# Substitutions in a nanobody against a STAS-like domain

A phenylalanine on one helix of the target marks the spot where the starting nanobody's CDR1 and CDR2 loops meet, amid a mixture of acidic and hydrophobic side chains. The target is a STAS-like domain-containing protein from Candidatus Saccharibacteria, possibly just one domain of it. All structures and binding effects described here are computed; none is measured.

Target sequence: MTERVGIYGENKDIARDIRISVILPSLEKNESIIIDFRGVTGVTQSFIHALLADPIRKYPDAIFDLIMFKNCSESVQIIIETVEEYIQESLSDD

Starting nanobody: QVQLVESGGGLAQAGGSLRLSCAASGRGSRRYNMAWFRQPPGKEREFVAAGTRLVGRTYYADSVKGRFTISRDNAKNTVYLQMNSLKPEDTAVYYCAADIIRHLTRPENLRYWGQGTQVTVSS

Residues are numbered sequentially along each chain, without an antibody numbering scheme. Each round alters the parent, the best design so far, and is compared with it.

## Round 1: Arg57 to Ala

Changing the binder's Arg57 to Ala, in CDR2, gives a predicted loss. The arginine forms salt bridges with the target's Glu74 and Glu81 and lies against Gln77 and Glu81. Alanine keeps only the Gln77 contact, and the binder's Arg102 also loses its salt bridge to target Glu85. Removing a long, positive side chain from between two carboxylates probably explains the cost. The parent is retained.

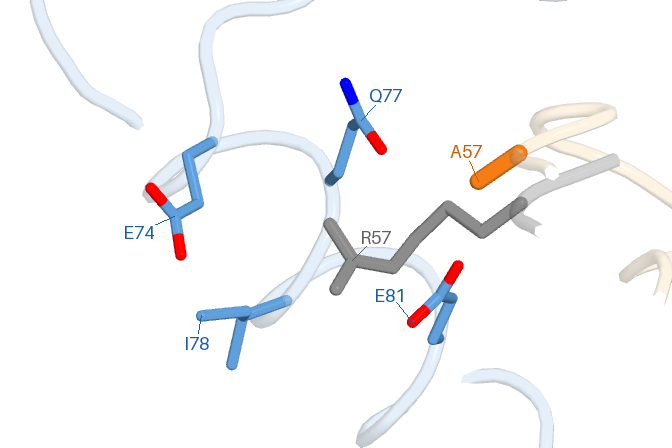
Arg57 to Ala near target Glu74, Gln77 and Glu81, with the old side chain gray, the new one orange and target residues blue. Here and below, any dashes link polar atoms that lie close in one sampled model; the discussion ignores those that don't recur across predictions.

## Round 2: Arg53 to Leu

The substitution of Arg53 to Leu, in CDR2, is expected to hurt. Arginine rests on the target's Phe64, hydrogen-bonds to its backbone and pairs with Asp65. Leucine preserves the packing but can make neither polar interaction. A new backbone hydrogen bond between binder Leu54 and target Phe69 apparently fails to compensate, and Arg53 stays.

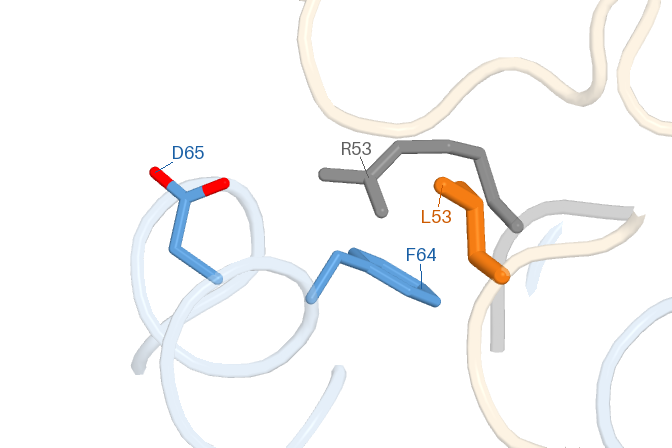
Arg53 to Leu beside target Phe64 and Asp65.

## Round 3: Arg102 to Leu

With Arg102 to Leu, in CDR3, the modelled interaction gets much weaker. Arginine packs against the target's Glu81 and Thr82, hydrogen-bonds to Thr82, and holds Glu85 through both a salt bridge and a backbone hydrogen bond. Leucine merely rests against the two glutamates, where a bulky nonpolar group may shield their charges from water while offering no partner. The parent is unchanged.

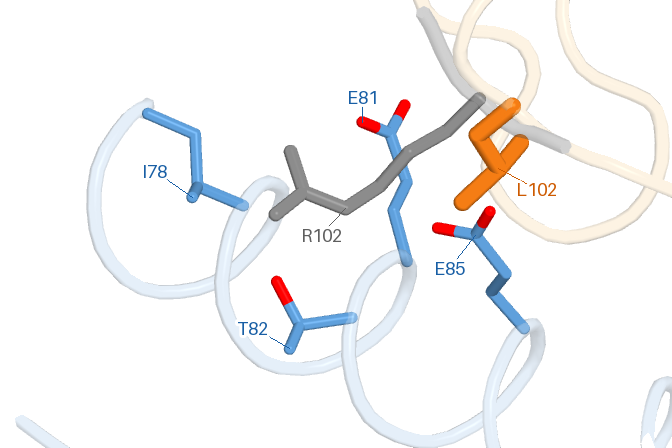
Arg102 to Leu among target Ile78, Glu81, Thr82 and Glu85.

## Round 4: Arg57 to Lys

The binder carrying Arg57 to Lys is predicted to bind worse. Lysine hydrogen-bonds to the target's Gln77 but reproduces neither salt bridge to Glu74 or Glu81. Positive charge alone thus seems insufficient: arginine's longer reach and broad guanidinium group probably let it span both carboxylates. Arginine is kept.

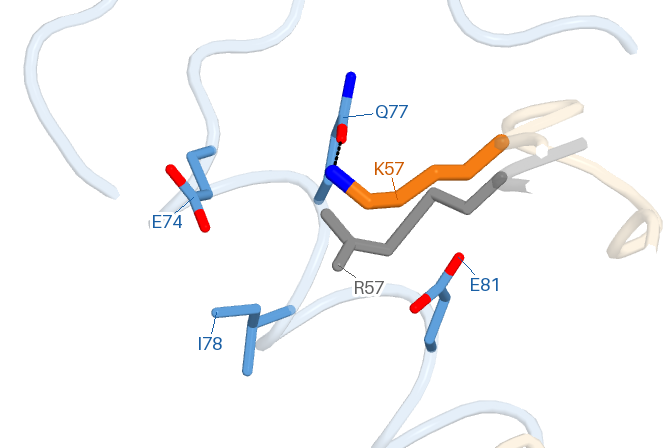
Arg57 to Lys near target Glu74, Gln77 and Glu81.

## Round 5: Arg102 to Gly

Arg102 to Gly leaves predicted binding about the same. Glycine only grazes the target's Glu85, while the neighboring binder residue Ile101 gains a contact with Glu81. The lost arginine contacts do not explain so little change. Taken with round 3, the result suggests that leucine's penalty comes from what it adds to this polar patch more than from what it removes. With no advantage to glycine, the parent stands.

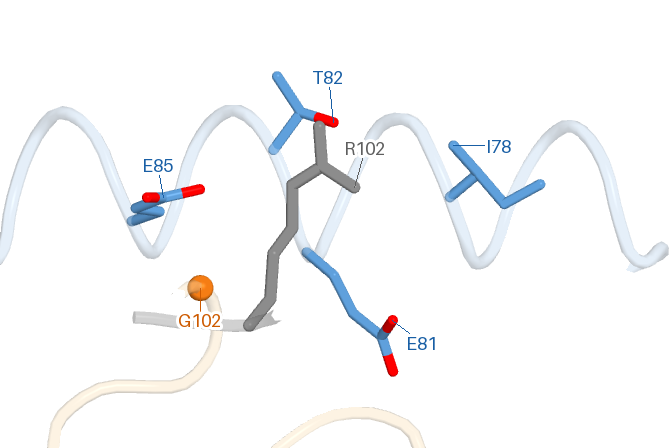
Arg102 to Gly among target Ile78, Glu81, Thr82 and Glu85.

## Round 6: Leu54 to Trp

Changing Leu54 to Trp, in CDR2, gives a predicted gain. Leucine touches the target's Phe64, Ile67, Phe69 and Glu84. Tryptophan keeps these contacts, extends to Leu52, Ile56 and Ile63, and hydrogen-bonds to the backbone of Ile67. The indole appears to fill a hydrophobic pocket that leucine only partly occupies, while its ring NH supplies a hydrogen-bond donor. This variant becomes the parent.

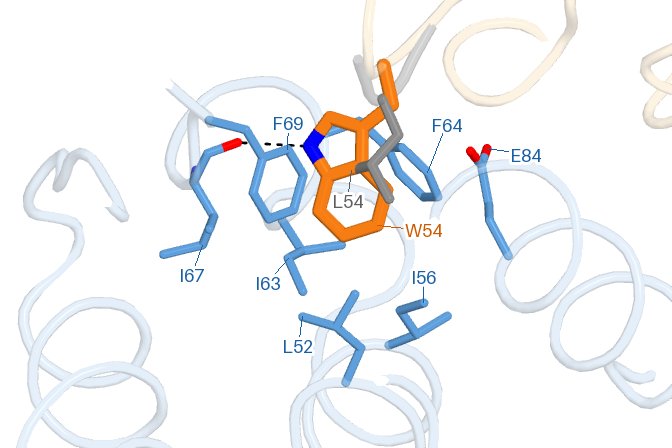
Leu54 to Trp among target Leu52, Ile56, Ile63, Phe64, Ile67, Phe69 and Glu84.

## Round 7: Ile100 to Leu

A large predicted loss follows Ile100 to Leu, in CDR3. Isoleucine sits against the target's Gln88 and Glu89, whereas leucine only brushes Glu85 and Gln88. The binder's Arg31 also loses its backbone hydrogen bond to Gln88. Because the two side chains are isomers, shape is the likely cause: isoleucine branches at the beta carbon, leucine one carbon farther out. Isoleucine remains.

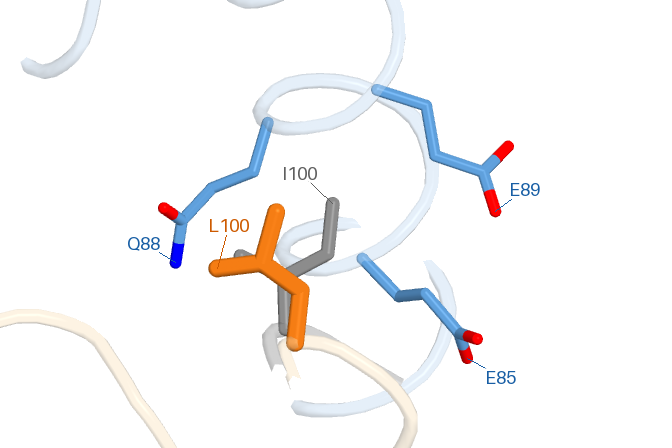
Ile100 to Leu beside target Glu85, Gln88 and Glu89.

## Round 8: Trp54 to Arg

Trp54 to Arg is expected to hurt greatly. Tryptophan fills the pocket around the target's Phe64, Ile67 and Phe69, but the arginine variant has no reliably modelled position on the target, so its contacts cannot be described. Burying a charge among these nonpolar side chains would plausibly be costly, even with Glu84 nearby. The parent keeps Trp54.

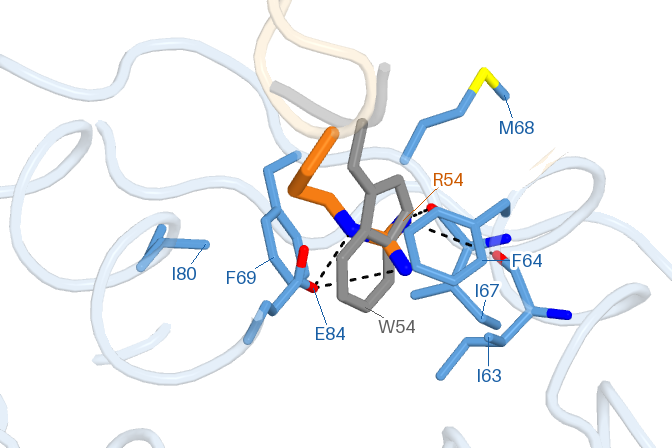
Trp54 to Arg near target Phe64, Ile67, Phe69 and Glu84.

## Round 9: Val55 to Thr and Ile101 to Phe

Combining Val55 to Thr in CDR2 with Ile101 to Phe in CDR3 makes the modelled interaction much weaker. In the parent, Val55 contacts the target's Phe69, Gln77, Ile80 and Glu81, and Ile101 lies on Glu85. The variant cannot be placed with confidence. Threonine's hydroxyl may suit its partly hydrophobic surroundings poorly, or the phenyl ring may crowd the helix, but the effects cannot be separated. Neither substitution is kept.

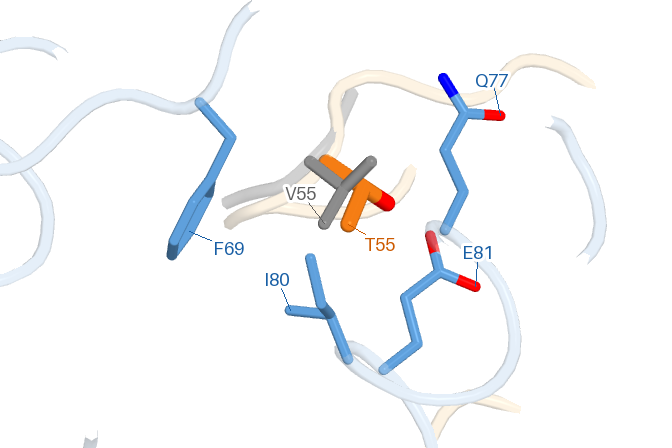
Val55 to Thr near target Phe69, Gln77, Ile80 and Glu81, with the variant laid onto the parent's pose.

## Round 10: Trp54 to Phe and Arg102 to Leu

The variant with Trp54 to Phe and Arg102 to Leu is predicted to bind far worse. Phenylalanine keeps most of the pocket contacts and adds the target's Ile80, but loses Ile63 and the hydrogen bond to Ile67. Leu102 gives up the hydrogen bond to Thr82 and the salt bridge to Glu85, though its backbone bonds to Glu85. Since Leu102 alone gave a large predicted loss in round 3, it could account for this one, leaving phenylalanine's effect unknown. Both substitutions are dropped.

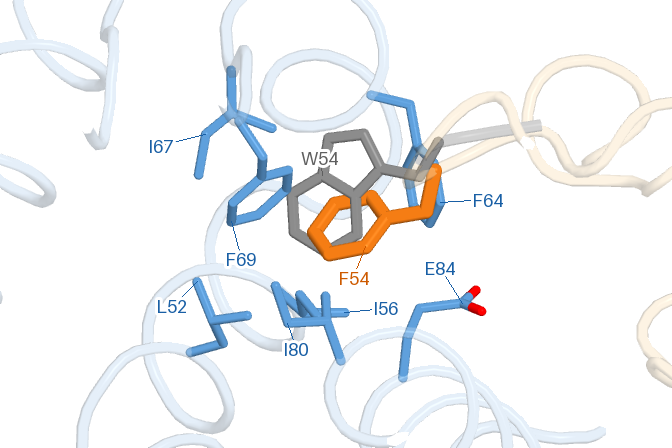
Trp54 to Phe among target Leu52, Ile56, Phe64, Ile67, Phe69, Ile80 and Glu84.

## Round 11: Val55 to Leu

With Val55 to Leu, the modelled interaction gets stronger. Both side chains touch the target's Phe69, Gln77, Ile80 and Glu81, so no new partner explains the difference. Leucine's extra carbon may simply fill the space against Phe69 and Ile80 more snugly. Leu55 joins Trp54 in the new parent.

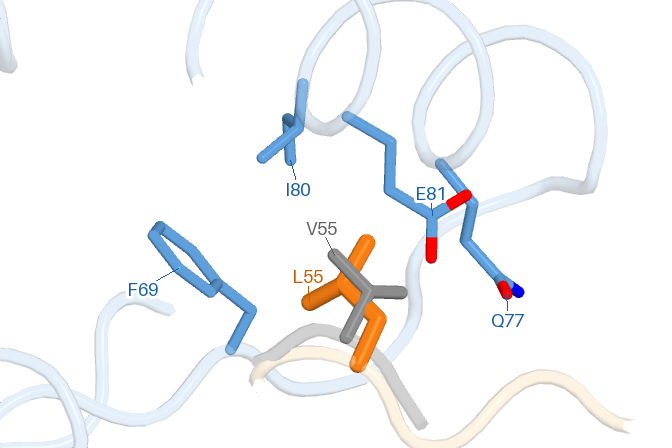
Val55 to Leu against target Phe69, Gln77, Ile80 and Glu81.

## Round 12: Thr52 to Ser

The binder's Thr52 to Ser, in CDR2, brings a large predicted loss. Both hydroxyls hydrogen-bond to the target's Glu81, but only threonine also packs against it. Its methyl group may steady the hydroxyl or the loop, although the visible change is small for so large an effect. Threonine stays.

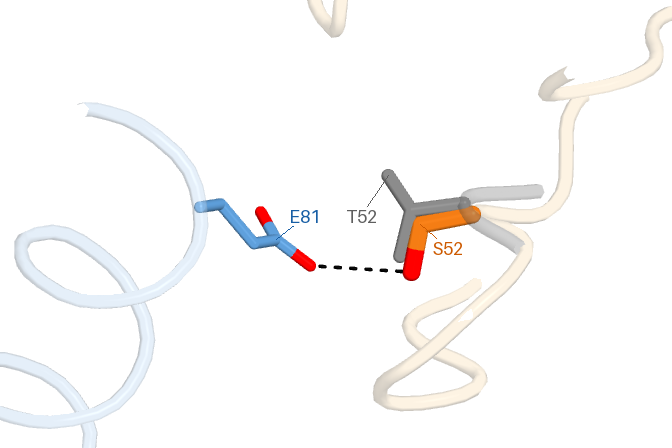
Thr52 to Ser beside target Glu81.

## Round 13: Ile100 to Val and Leu110 to Phe

Together, Ile100 to Val and Leu110 to Phe, both in CDR3, are expected to help. Valine keeps the contact with the target's Gln88 and loses Glu89, while position 110 has no persistent target contact with either side chain. Elsewhere, binder Arg102 regains a backbone hydrogen bond to Glu85, but several contacts disappear, including the salt bridge from binder Arg30 to target Asp65.

These changes do not clearly explain the result, and neither substitution can be credited alone. Valine does retain the beta branch that leucine lacked in round 7, and phenylalanine might influence the loop's shape. Both enter the parent.

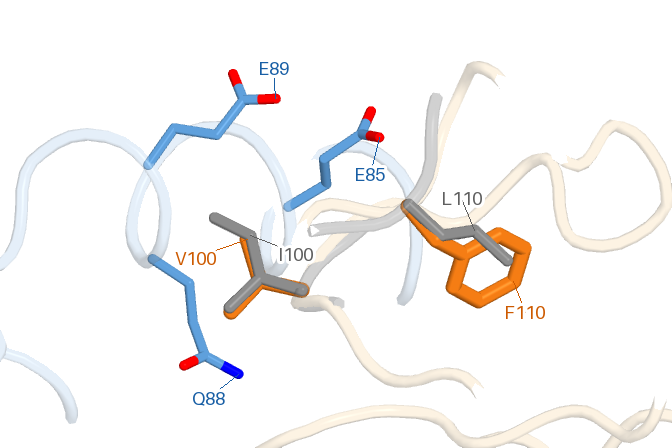
Ile100 to Val and Leu110 to Phe, shown with target Glu85, Gln88 and Glu89.

## Round 14: Arg57 to Leu

Arg57 to Leu makes the modelled interaction much weaker. Leucine still lies against the target's Gln77 and Glu81, but the salt bridges to Glu74 and Glu81 are gone. Alanine, lysine and leucine all lose these bridges, which points to them as arginine's main contribution. The parent is retained.

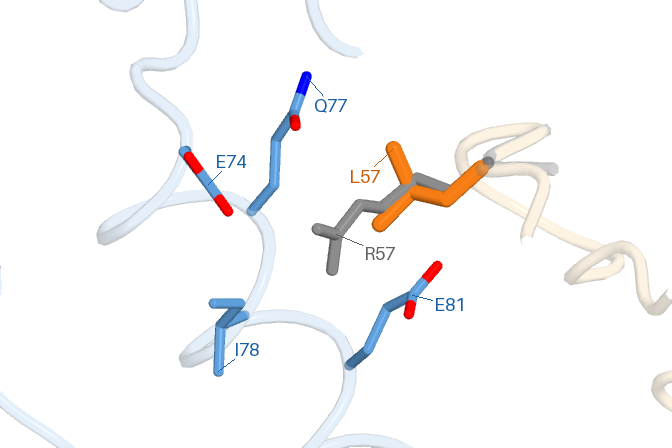
Arg57 to Leu near target Glu74, Gln77 and Glu81.

## Round 15: Arg53 to Gln and Leu55 to Asn

Pairing Arg53 to Gln with Leu55 to Asn results in a large predicted loss. No dependable binding arrangement emerges for this variant. Glutamine lacks the charge that pairs with the target's Asp65, and asparagine puts a polar amide where leucine meets Phe69 and Ile80. Either or both could be responsible, and neither is carried forward.

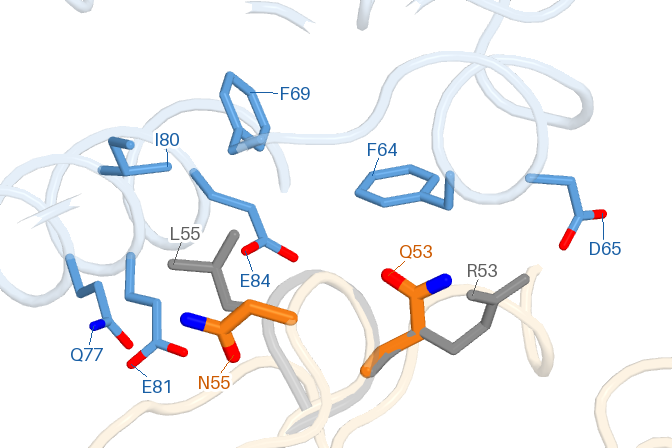
Arg53 to Gln and Leu55 to Asn near target Phe64, Asp65, Phe69 and Ile80, with the variant laid onto the parent's pose.

## Round 16: Arg27 to Leu and Gly28 to Leu

With Arg27 to Leu and Gly28 to Leu, in CDR1, the binder is predicted to bind far worse. In the parent, Arg27 lies along the target's terminal Asp93 and Asp94 and hydrogen-bonds to the Asp94 backbone, while Gly28 skims Asp93. Neither leucine keeps a lasting contact. The binder's Arg31 also shifts toward target Asp61 and Asp65, losing its packing on Pro60 and Phe64 and its backbone bond to Gln88. Loss of charge, loss of glycine's flexibility, or both may rearrange the loop. The parent is kept.

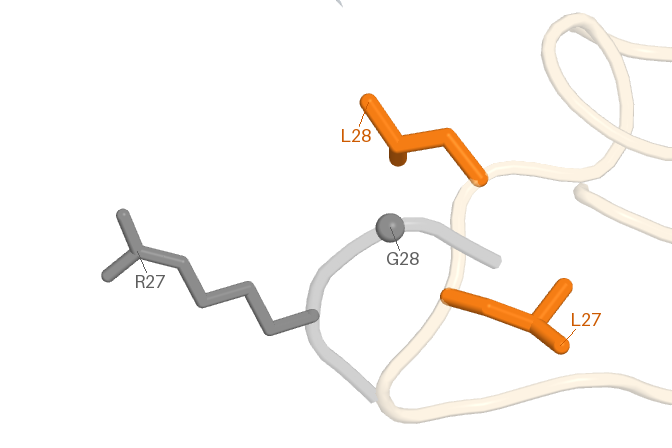
Arg27 to Leu and Gly28 to Leu, with the parent laid onto the new pose and no target residue near enough to draw.

## What the target asks of a binder

The best design comes from round 13 and carries Leu54 to Trp, Val55 to Leu, Ile100 to Val and Leu110 to Phe. It is predicted to bind far better than the starting nanobody, with a confidently modelled interface.

Final nanobody: QVQLVESGGGLAQAGGSLRLSCAASGRGSRRYNMAWFRQPPGKEREFVAAGTRWLGRTYYADSVKGRFTISRDNAKNTVYLQMNSLKPEDTAVYYCAADVIRHLTRPENFRYWGQGTQVTVSS

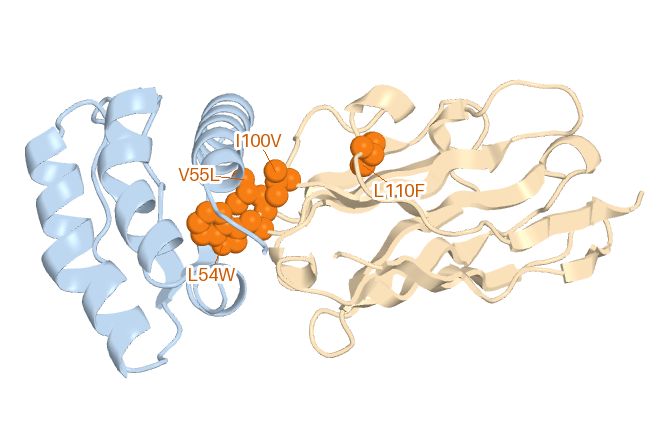
The final complex, with the target pale blue, the binder pale orange and side chains that differ from the start as orange spheres.

The predictions favor a hydrophobic center in CDR2, with binder Trp54 in the pocket lined by target Phe64, Ile67 and Phe69, and Leu55 against Phe69 and Ile80. Around it they favor precise partners for the target's acids: Arg53 for Asp65, Arg57 for Glu74 and Glu81, and Thr52 for Glu81.

In CDR3, a beta-branched residue at 100 appears to suit target Gln88, with valine tested only alongside Phe110. Position 102 accepts arginine or glycine. In CDR1, the predictions support keeping the Arg27 and Gly28 pair by the acidic tail, with Arg31 positioned on Phe64 and Gln88.

They argue against arginine at 54, leucine at 53, 57, 100 or 102, and, less certainly, polar residues at 55. Even conservative exchanges, such as lysine at 57 or serine at 52, are expected to weaken binding.